A nanobody against a TIGR02466 family protein

A cysteine on a strand, its backbone available for hydrogen bonding, marks this site on a TIGR02466 family protein from Algihabitans. Beside it lie a helix and a short loop. The binder is a 126-residue nanobody. All structures and binding outcomes here are computed predictions, not measurements.

Target sequence: MQLAKGDGPVVLAFPTPIYRHHWPASGDLNEALKTLILARRAASPSTARSNVGGWQSGHDLMSWGDPRLAELGQCINEAFGAAMEAEIGTRAFTCKLAITAWANVNGSGDYNRHHTHANNHWSGVYYVDLGQPDPGVIPNGAIEFLDPRPAVGVYDLPGVQSVSTWTIQPVAGEMLLFPSWLRHGVLPFRGSGERISIAFNLRVGDLRLQAGSS

Starting nanobody: QVQLVESGGGPVEAGGSLRLSCAASGRTFGLQAMAWFRQAPGKEREFLSVLQLKGSSTSIADSVKGRFTMSRDPAKITVYLQMNGLKPEDTAVYYCAATDLFTFGGGLRLDDVDDWGQGTQVTVSS

Predicted starting complex, target first:
């Protein structure tokens, strides 16, 4: 499955999709999620994964039983449905969907090493609170994607500097959704307060497209 | 297993309205969607509508589009089927269904359903 780009003499083969969704009216949800996550941090030790510094919850966030997480689940489902529609050309499908999610709380200097999410189809992040980032530090706490093409940068055109990474600055109330095979990390946060995000993985099974729909 | 209890069926005059309810209980942790089907005498069970419990998306069969609307209680695992402009051909046993499948804009097949209610009879008189 791939996105089509033009019918002319140029075809963009092997595009890597990164989907963005923003809920501008998410302020109340974000304050509730912040309160919930910080309470969990106070009660639970960090789970070490790719994080360097900071605190990461267990990967059972969607099972914490708080109704504010149901609203997040709705946001994840909307982003997933829209991304799948974009990938396969129809809204008319059914599948099994497993969601695994966790929270990250980062202070100044905290980051995540580059990694992928094996055994999943989609991965994402929802930005709950940006903290107080230092204005002169750019990028700051940004997700950084590595170009997946193995030969990129081996021989550049004269005068053209290759770019092997793609960064996206966090936006509160924004969700990113990307293929789980895409290698990424989180650059160091520099500032005061706490940068809070919720990461998640989606595993899709039993996908069925319905003929004649949409 | 999820237990499903339908209510709201009964006799109604042609052109009238009914509202069916279905409450889910039991082991609902994996429940993703609830749906309505119906079965007229001598016919196969027919998909009418499905609602994704975590996401508000719904789908409705073309045969009842514009007359039937599916909705849910925001506070509990209960779905409704509002049926307006009822016709004698709507006479059937109406079944509530539950599934662990994610749905977005499509319908359900009979074998997608994990749990069924016992059904409620709707009889539309001319």
């Amino acid at each position: 499955m791939q996105l089509a780009k033009g019918d002319g003499p140029v075809v963009l083969a092997f595009p890597t999709p990164i989907y963005r969704h923003h809920w501008p009216a998410s302020g109340d949800l974000n304050e509730a999620l912040k309160t919930l996550i910080l309470a969990r941090r106070a009660a639970s030790p960090s789970t070490a994964r790719s994080n360097v510094g900071g605190w990461q919850s267990g990967h059972d966030l969607m099972s914490w039983g708080d109704p504010r997480l149901a609203e997040l689940g709705q946001c994840i489902n909307e982003a997933f449905g829209a991304a799948m529609e974009a990938e396969i050309g129809t809204r008319a499908f059914t599948c099994k969907l497993a969601i695994t999610a966790w929270a990250n709380v980062n202070g100044s200097g905290d980051y995540n090493r580059h990694h992928t999410h094996a055994n999943n189809h989609w991965s994402g992040v929802y930005y709950v609170d940006l903290g107080q980032p230092d204005p002169g530090v750019i990028p700051n706490g940004a997700i950084e994607f590595l170009d997946p093409r193995p030969a990129v940068g081996v021989y550049d055109l004269p005068g053209v500097q290759s770019v092997s990474t793609w960064t996206i600055q966090p936006v509160a109330g924004e969700m990113l959704l990307f293929p789980s095979w895409l290698r990424h990390g989180v650059l160091p946060f520099r500032g005061s307060g706490e940068r809070i995000s919720i990461a998640f993985n989606l595993r899709v099974g039993d996908l069925r497209l319905q003929a004649g729909s949409s | 297993q999820v237990q499903l209890v339908e209510s709201g069926g009964g006799p109604v005059e042609a052109g009238g309205s009914l509202r069916l309810s279905c409450a889910a209980s039991g082991r609902t942790f994996g429940l993703q969607a609830m749906a309505w089907f119906r079965q007229a005498p001598g016919k196969e069970r027919e998909f009418l509508s499905v609602l994704q419990l975590k996401g508000s998306s719904t789908s409705i069969a073309d045969s009842v589009k514009g007359r039937f609307t599916m909705s849910r209680d925001p506070a509990k695992i209960t779905v409704y089927l509002q049926m307006n402009g009822l016709k004698p051909e709507d006479t059937a046993v109406y079944y509530c269904a539950a599934t662990d499948l994610f749905t977005f804009g499509g319908g359900l097949r009979l074998d997608d359903v994990d749990d069924w209610g016992q059904g409620t009879q709707v009889t539309v008189s001319s």

Numbering is sequential along each chain and follows no antibody scheme. At the start, CDR3 supplies most of the interface. Its Phe102 pairs backbones with target Cys95, while its Asp100 and Asp112 form salt bridges with target Lys96 and Arg208, respectively. Every substitution is in the binder, and each design builds on the best design so far.

The first design is p.Gly105Met + p.Arg109Glu, both in CDR3. Gly105 shares a backbone hydrogen bond with target Arg91, and Arg109 rests against the like-charged target Arg208. The pair is expected to reduce affinity and is dropped. No reliable binding pose emerges. Glutamate ought to suit a neighboring arginine, so the loop may need glycine's flexibility, but neither change is isolated.

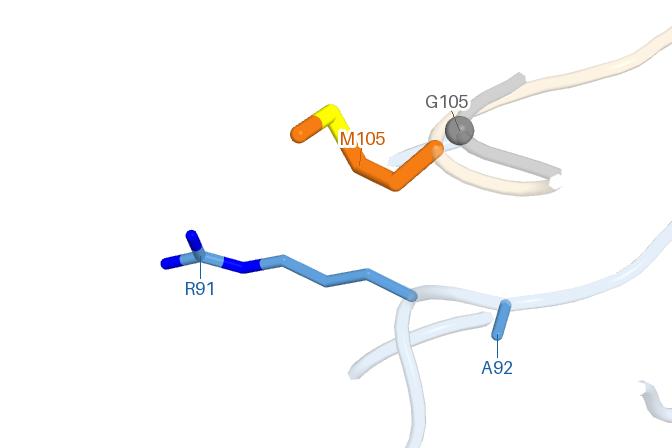
The p.Gly105Met substitution near target Arg91 and Ala92, with the old side chain gray, the new one orange and target residues blue. Only one of the repeated predictions is pictured each time, with dashes for its possible hydrogen bonds; the text counts only contacts that most of the models share.

Next, p.Gly55Tyr + p.Arg109Phe replaces a CDR2 glycine that grazes target Gln74 and Asn77, along with the arginine beside target Arg208. This is expected to hurt badly and is set aside. The nanobody cannot be placed with confidence, possibly because one or both rings lack room.

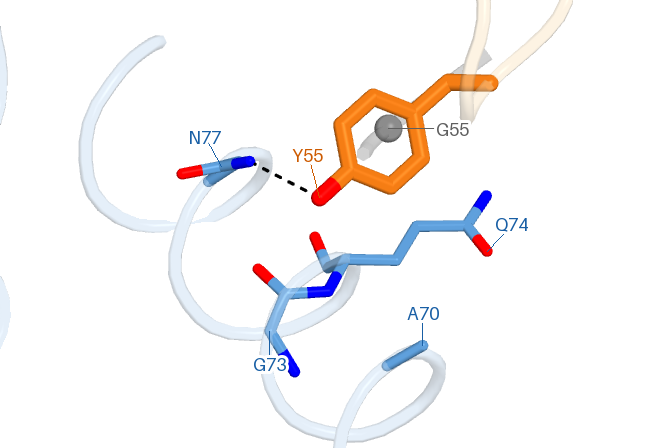
The p.Gly55Tyr substitution beside target Gly73, Gln74 and Asn77.

In p.Leu101Ile + p.Phe104Ile, the original CDR3 leucine touches target Lys96, and the phenylalanine lies against target Gly81, Arg91 and Phe93. The pair is expected to enhance affinity, and both isoleucines are carried forward. Ile101 additionally reaches target Thr94 and Cys95, while Ile104 keeps the ring's contacts and adds a backbone hydrogen bond to Arg91. Binder Thr103 now bonds to the Phe93 backbone, and binder Lys54 meets target Gln74. Beta-branched side chains favor extended backbones, which may settle CDR3 along the target strand.

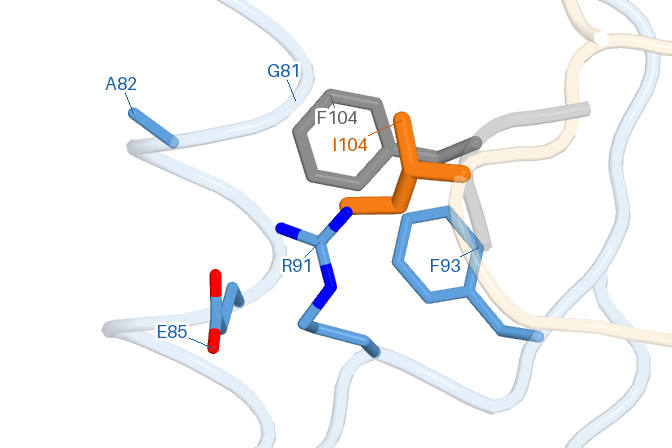
The p.Phe104Ile substitution among target Gly81, Glu85, Arg91 and Phe93.

The design p.Phe102Leu + p.Gly107Leu also alters CDR3. Phe102 sits in a pocket formed by target Asn77, Phe80, Gly81, Phe93, Cys95 and Leu97, and the Gly107 backbone bonds to target Gln210. The changes are expected to hurt and are not kept. Leu102 misses Gly81 and Phe93, and Leu107 touches Gln210 without the hydrogen bond. Binder Thr103 and Ile104 lose their bonds too, though binder Gly106 gains one to Phe93. An underfilled pocket is a plausible contributor.

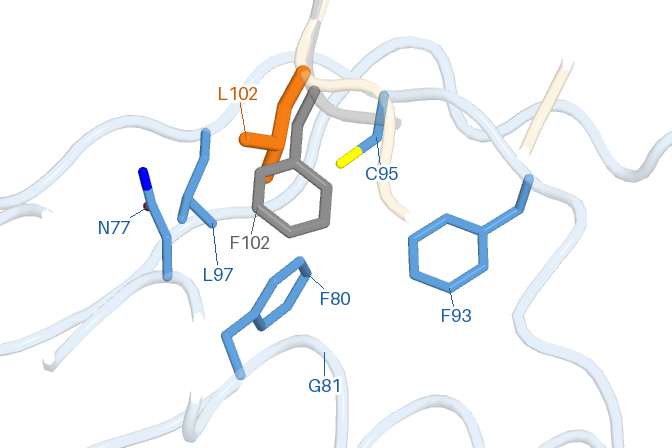
The p.Phe102Leu substitution among target Phe80, Gly81, Phe93 and Cys95.

With p.Phe102Met + p.Asp112Arg, the same pocket residue changes together with the CDR3 aspartate that pairs with target Arg208. This is expected to reduce affinity sharply, so neither is retained. There is no dependable pose to inspect, but losing the ring and turning a salt bridge into repulsion could both be costly.

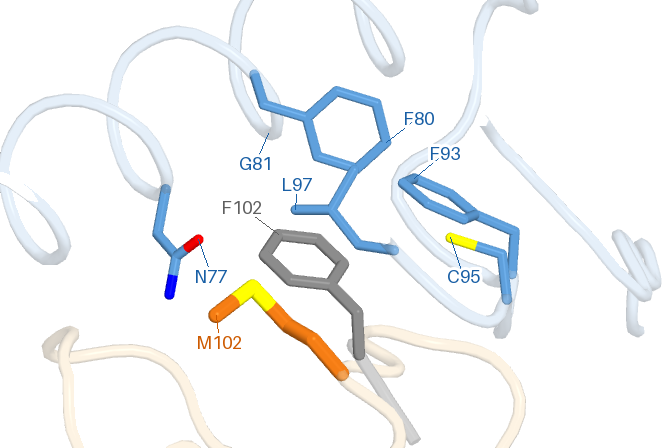
The p.Phe102Met variant laid onto the earlier pose, with target Phe80, Phe93, Cys95 and Leu97.

The combination p.Gly107Arg + p.Asp112Pro replaces the glycine bonded to target Gln210 and the aspartate paired with target Arg208. It is expected to hurt severely and is discarded. Its placement is uncertain. Proline cannot form the salt bridge and may distort the loop, although this design alone cannot separate its effect from the arginine's.

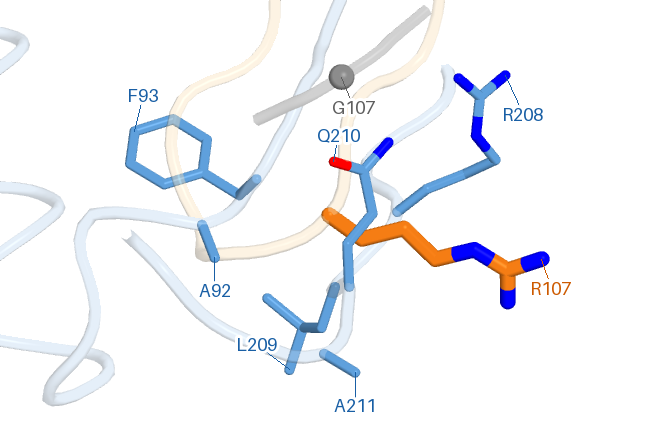
The p.Gly107Arg variant laid onto the earlier pose, near target Arg208, Gln210 and Ala211.

In p.Ala33Leu + p.Phe102Leu, a CDR1 alanine with no lasting target contact changes alongside the phenylalanine in the pocket. Together they are expected to reduce affinity greatly, and both are dropped. No convincing pose is found. Because the earlier Leu102 design kept one, extra bulk at binder position 33 may be disturbing the nanobody's own loops.

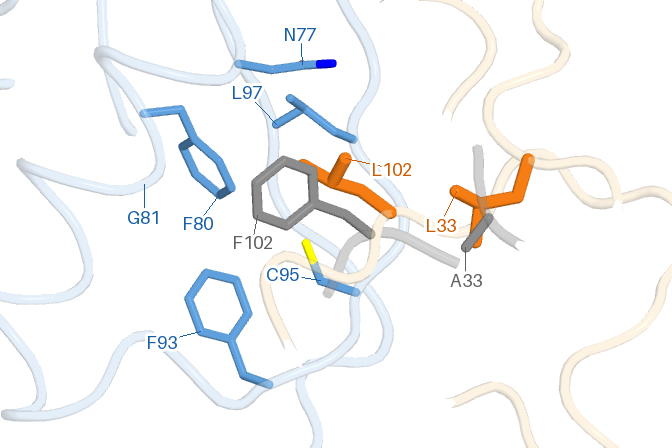
The p.Ala33Leu + p.Phe102Leu design with target Asn77, Phe80, Phe93 and Leu97.

Next comes p.Ile101Val + p.Ile104Tyr. Ile101 lies along target Thr94, Cys95 and Lys96, and Ile104 meets target Gly81, Arg91 and Phe93. The pair is expected to hurt, so the isoleucines stay. Val101 loses Cys95. Tyr104 reaches target Glu85 but gives up the backbone bond to Arg91, and binder Thr103 loses its bond to Phe93. Those bonds were also absent with Phe104, suggesting that a ring here may shift the backbone.

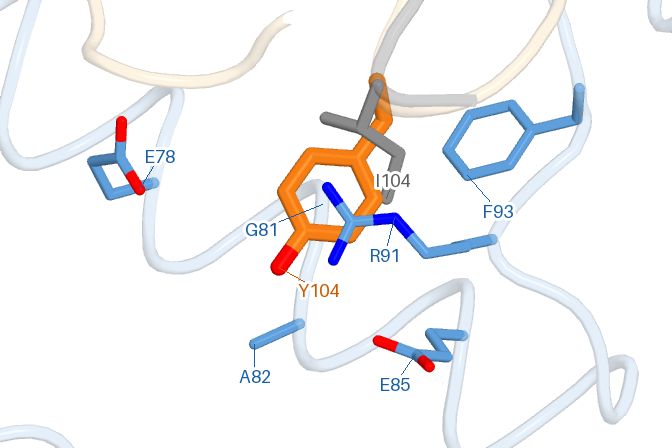
The p.Ile104Tyr substitution among target Gly81, Glu85, Arg91 and Phe93.

The design p.Asp100Glu + p.Ile104Thr changes the CDR3 partner of target Lys96 and the isoleucine between the target's helix and loop. It is expected to reduce affinity substantially and is rejected. Glu100 holds no stable contact, while Thr104 only hydrogen-bonds to the target Arg91 backbone. Binder Thr103 and Gly105 lose their bonds, and binder Phe102 leaves target Gly81. The longer acid, the smaller hydrophobic surface or both may unseat the loop.

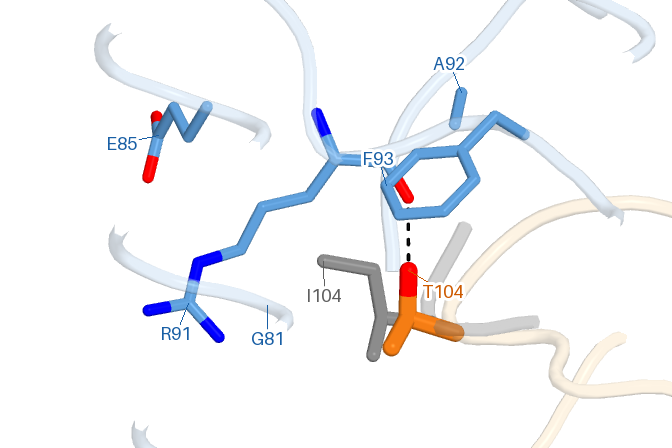
The p.Ile104Thr substitution near target Gly81, Arg91 and Phe93.

On its own, p.Thr103Val replaces a CDR3 threonine that touches target Thr94 and bonds to the target Phe93 backbone. It is expected to hurt, and threonine stays. Valine preserves the Thr94 contact but loses the bond, and binder Ile101 slips from target Cys95. Since the two side chains have similar shapes, the missing hydroxyl is the likely cause.

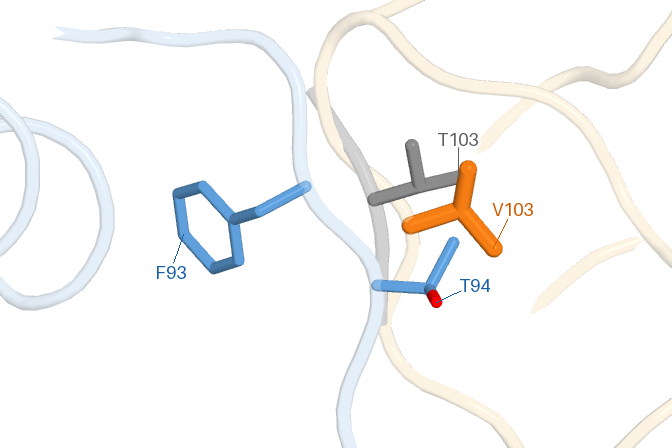
The p.Thr103Val substitution beside target Phe93 and Thr94.

In p.Ser57Glu + p.Arg109Leu, the original CDR2 serine brushes target Arg91 and the arginine adjoins target Arg208. Affinity is expected to stay about the same, and the pair is not adopted. Glu57 gains a salt bridge with Arg91, Leu109 touches Arg208 without repulsion, and binder Ile101 loses target Cys95. The contacts do not clearly explain why better charge matching brings no benefit.

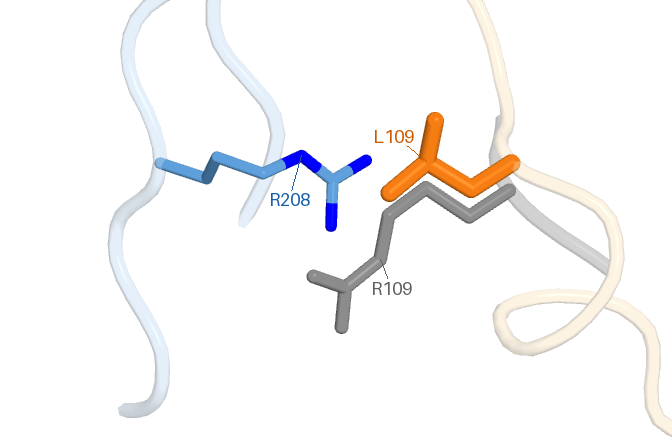
The p.Arg109Leu substitution beside target Arg208.

The single substitution p.Gly107Arg revisits the glycine whose backbone bonds to target Gln210. It is expected to enhance affinity and joins the best design so far. Unlike leucine, arginine preserves that bond, and it adds another to the target Ala211 backbone, which may explain the gain. This points to Pro112 as the likely liability in the earlier pairing.

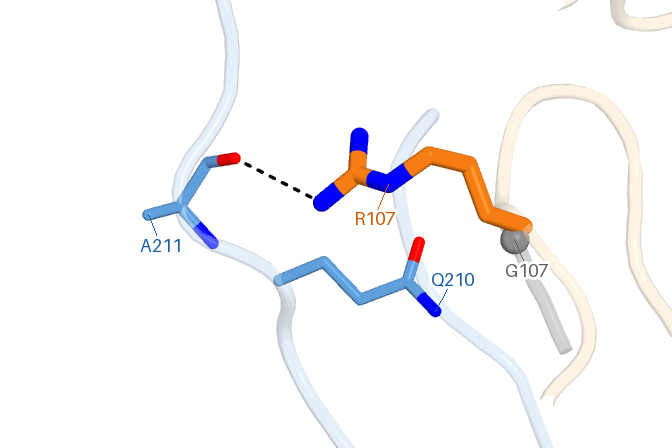
The p.Gly107Arg substitution beside target Gln210 and Ala211.

In CDR2, p.Leu53Val + p.Gly55Asp alters residues that lightly touch target Gln74, with Gly55 also skimming target Glu78. The pair is expected to reduce affinity and is left behind. Val53 has no persistent contact and Asp55 remains peripheral, although binder Lys54 gains a backbone bond to Gln74. Placing an acid near Glu78 may be unfavorable, but such faint contacts leave the cause unclear.

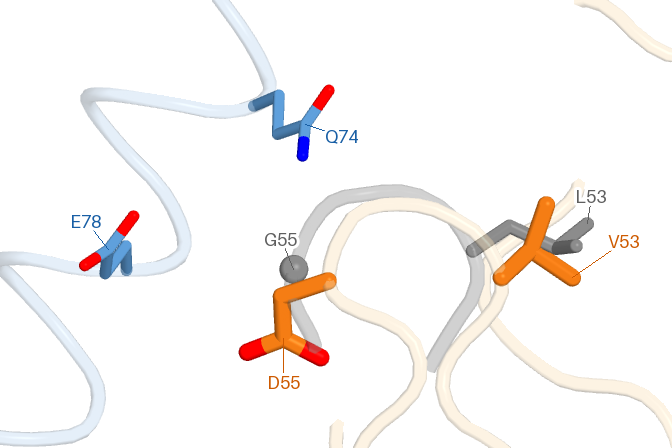
The p.Leu53Val + p.Gly55Asp design near target Gln74 and Glu78.

With binder Arg107 now present, p.Thr103Val again replaces the threonine that meets target Thr94 and the Phe93 backbone. It is expected to hurt here too and is not kept. The Phe93 bond disappears, as does the bond from binder Ile104 to target Arg91. A new bond from binder Ser57 to Arg91 apparently cannot compensate, strengthening the case for the threonine hydroxyl.

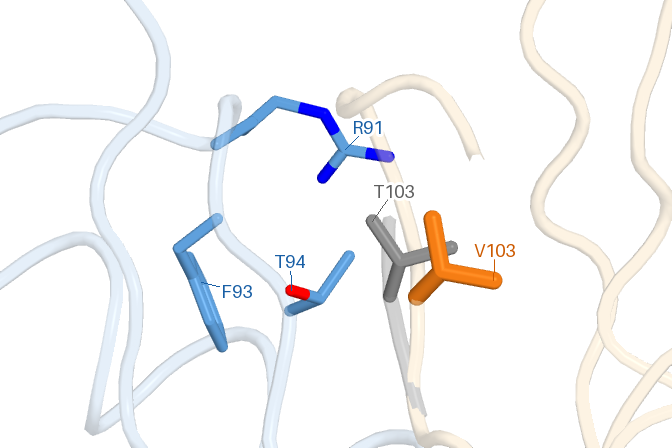
The p.Thr103Val substitution with target Arg91, Phe93 and Thr94.

The design p.Gln52Asn + p.Ser57Trp changes CDR2 residues that only graze target Asn77 and Arg91, respectively. It is expected to help, and both substitutions are carried forward. Asn52 makes no consistent contact, whereas Trp57 lies against Asn77, Glu78 and Gly81 on the target helix. Binder Ile104 also reaches target Glu85. The broad indole plausibly covers surface left open by Gly81, though an indirect contribution from Asn52 remains possible.

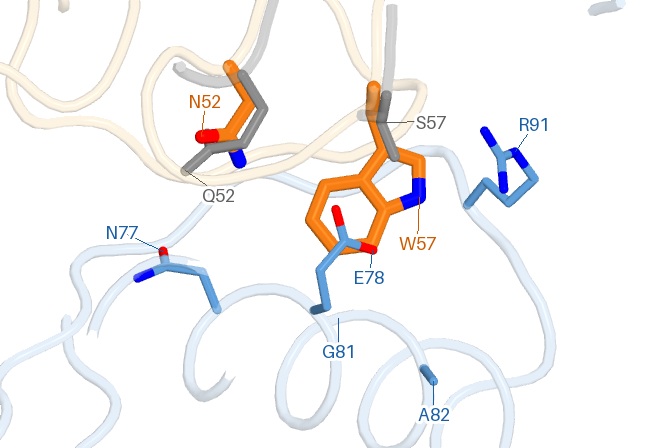
The p.Gln52Asn + p.Ser57Trp design near target Asn77, Glu78, Gly81 and Arg91.

In p.Lys54Tyr + p.Phe102Val, the CDR2 lysine resting on target Asn77 changes along with the phenylalanine in the pocket. This is expected to reduce affinity steeply, and neither is kept. Tyr54 spreads over target Gly73, Gln74 and Asn77, but Val102 retains only target Phe80 and Cys95, including the backbone bond. Binder Gln32 and Trp57 both lose Asn77. A partly emptied pocket probably matters, and tyrosine may also displace its neighbors.

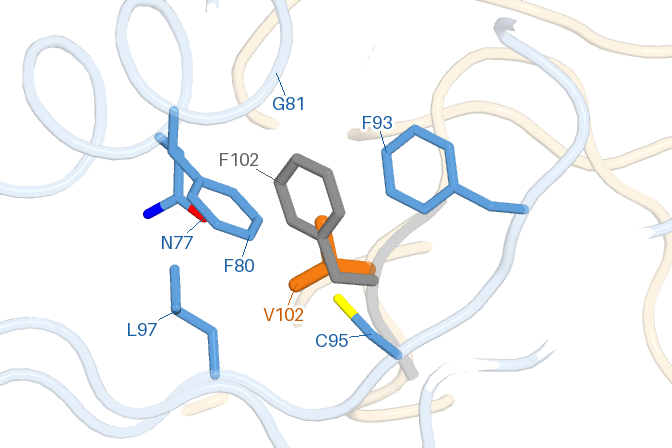
The p.Phe102Val substitution among target Asn77, Phe80, Phe93, Cys95 and Leu97.

The substitution p.Arg109Asn removes the positive charge lying against target Arg208. It is expected to leave affinity essentially unchanged, so arginine remains. Asn109 scarcely reaches Arg208, and relief from repulsion may be offset by lost contact.

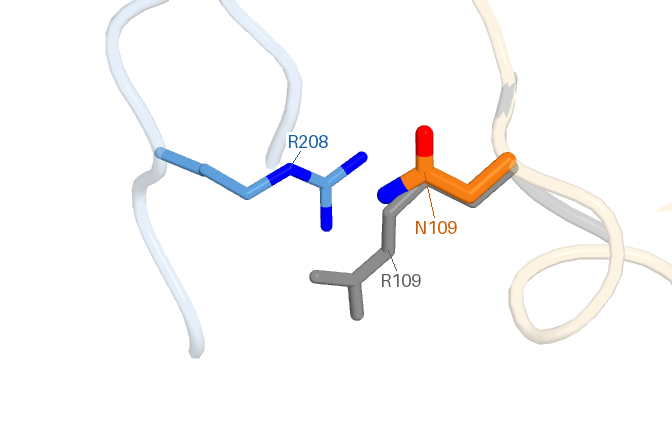
The p.Arg109Asn substitution beside target Arg208.

The best design overall is p.Gln52Asn + p.Ser57Trp + p.Leu101Ile + p.Phe104Ile + p.Gly107Arg. This combination is expected to enhance affinity greatly over the start, and its interface is predicted with confidence.

Final nanobody: QVQLVESGGGPVEAGGSLRLSCAASGRTFGLQAMAWFRQAPGKEREFLSVLNLKGSWTSIADSVKGRFTMSRDPAKITVYLQMNGLKPEDTAVYYCAATDIFTIGGRLRLDDVDDWGQGTQVTVSS

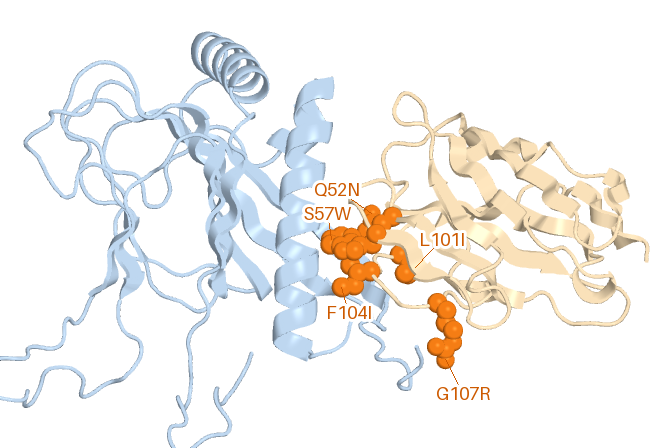
The whole final complex, with the target pale blue, the binder pale orange and side chains that differ from the start as orange spheres.

The predictions favor a binder whose CDR3 hydrogen-bonds along the target from Arg91 to Cys95 and fills the pocket between helix and strand with Phe102. Around that ring they favor threonine at binder position 103, whose hydroxyl is supported by single substitutions, and isoleucines at 101 and 104, which were introduced together. Binder Gly105 and Gly106 continue the backbone pairing, and arginine is preferred to glycine at 107, although its bond to target Ala211 does not persist in the final complex. Binder Asp100 and Asp112 hold target Lys96 and Arg208. In CDR2, Trp57, accompanied by Asn52, extends coverage of the target helix.

The predictions disfavor designs that put a nonaromatic residue at binder position 102, valine at 103 or tyrosine or threonine at 104, replace either aspartate, or enlarge Ala33, Gly55 or Gly105. Apart from Val103, these cautions rest on paired substitutions. Removing the like charge at binder position 109 brings no predicted gain in the designs tried.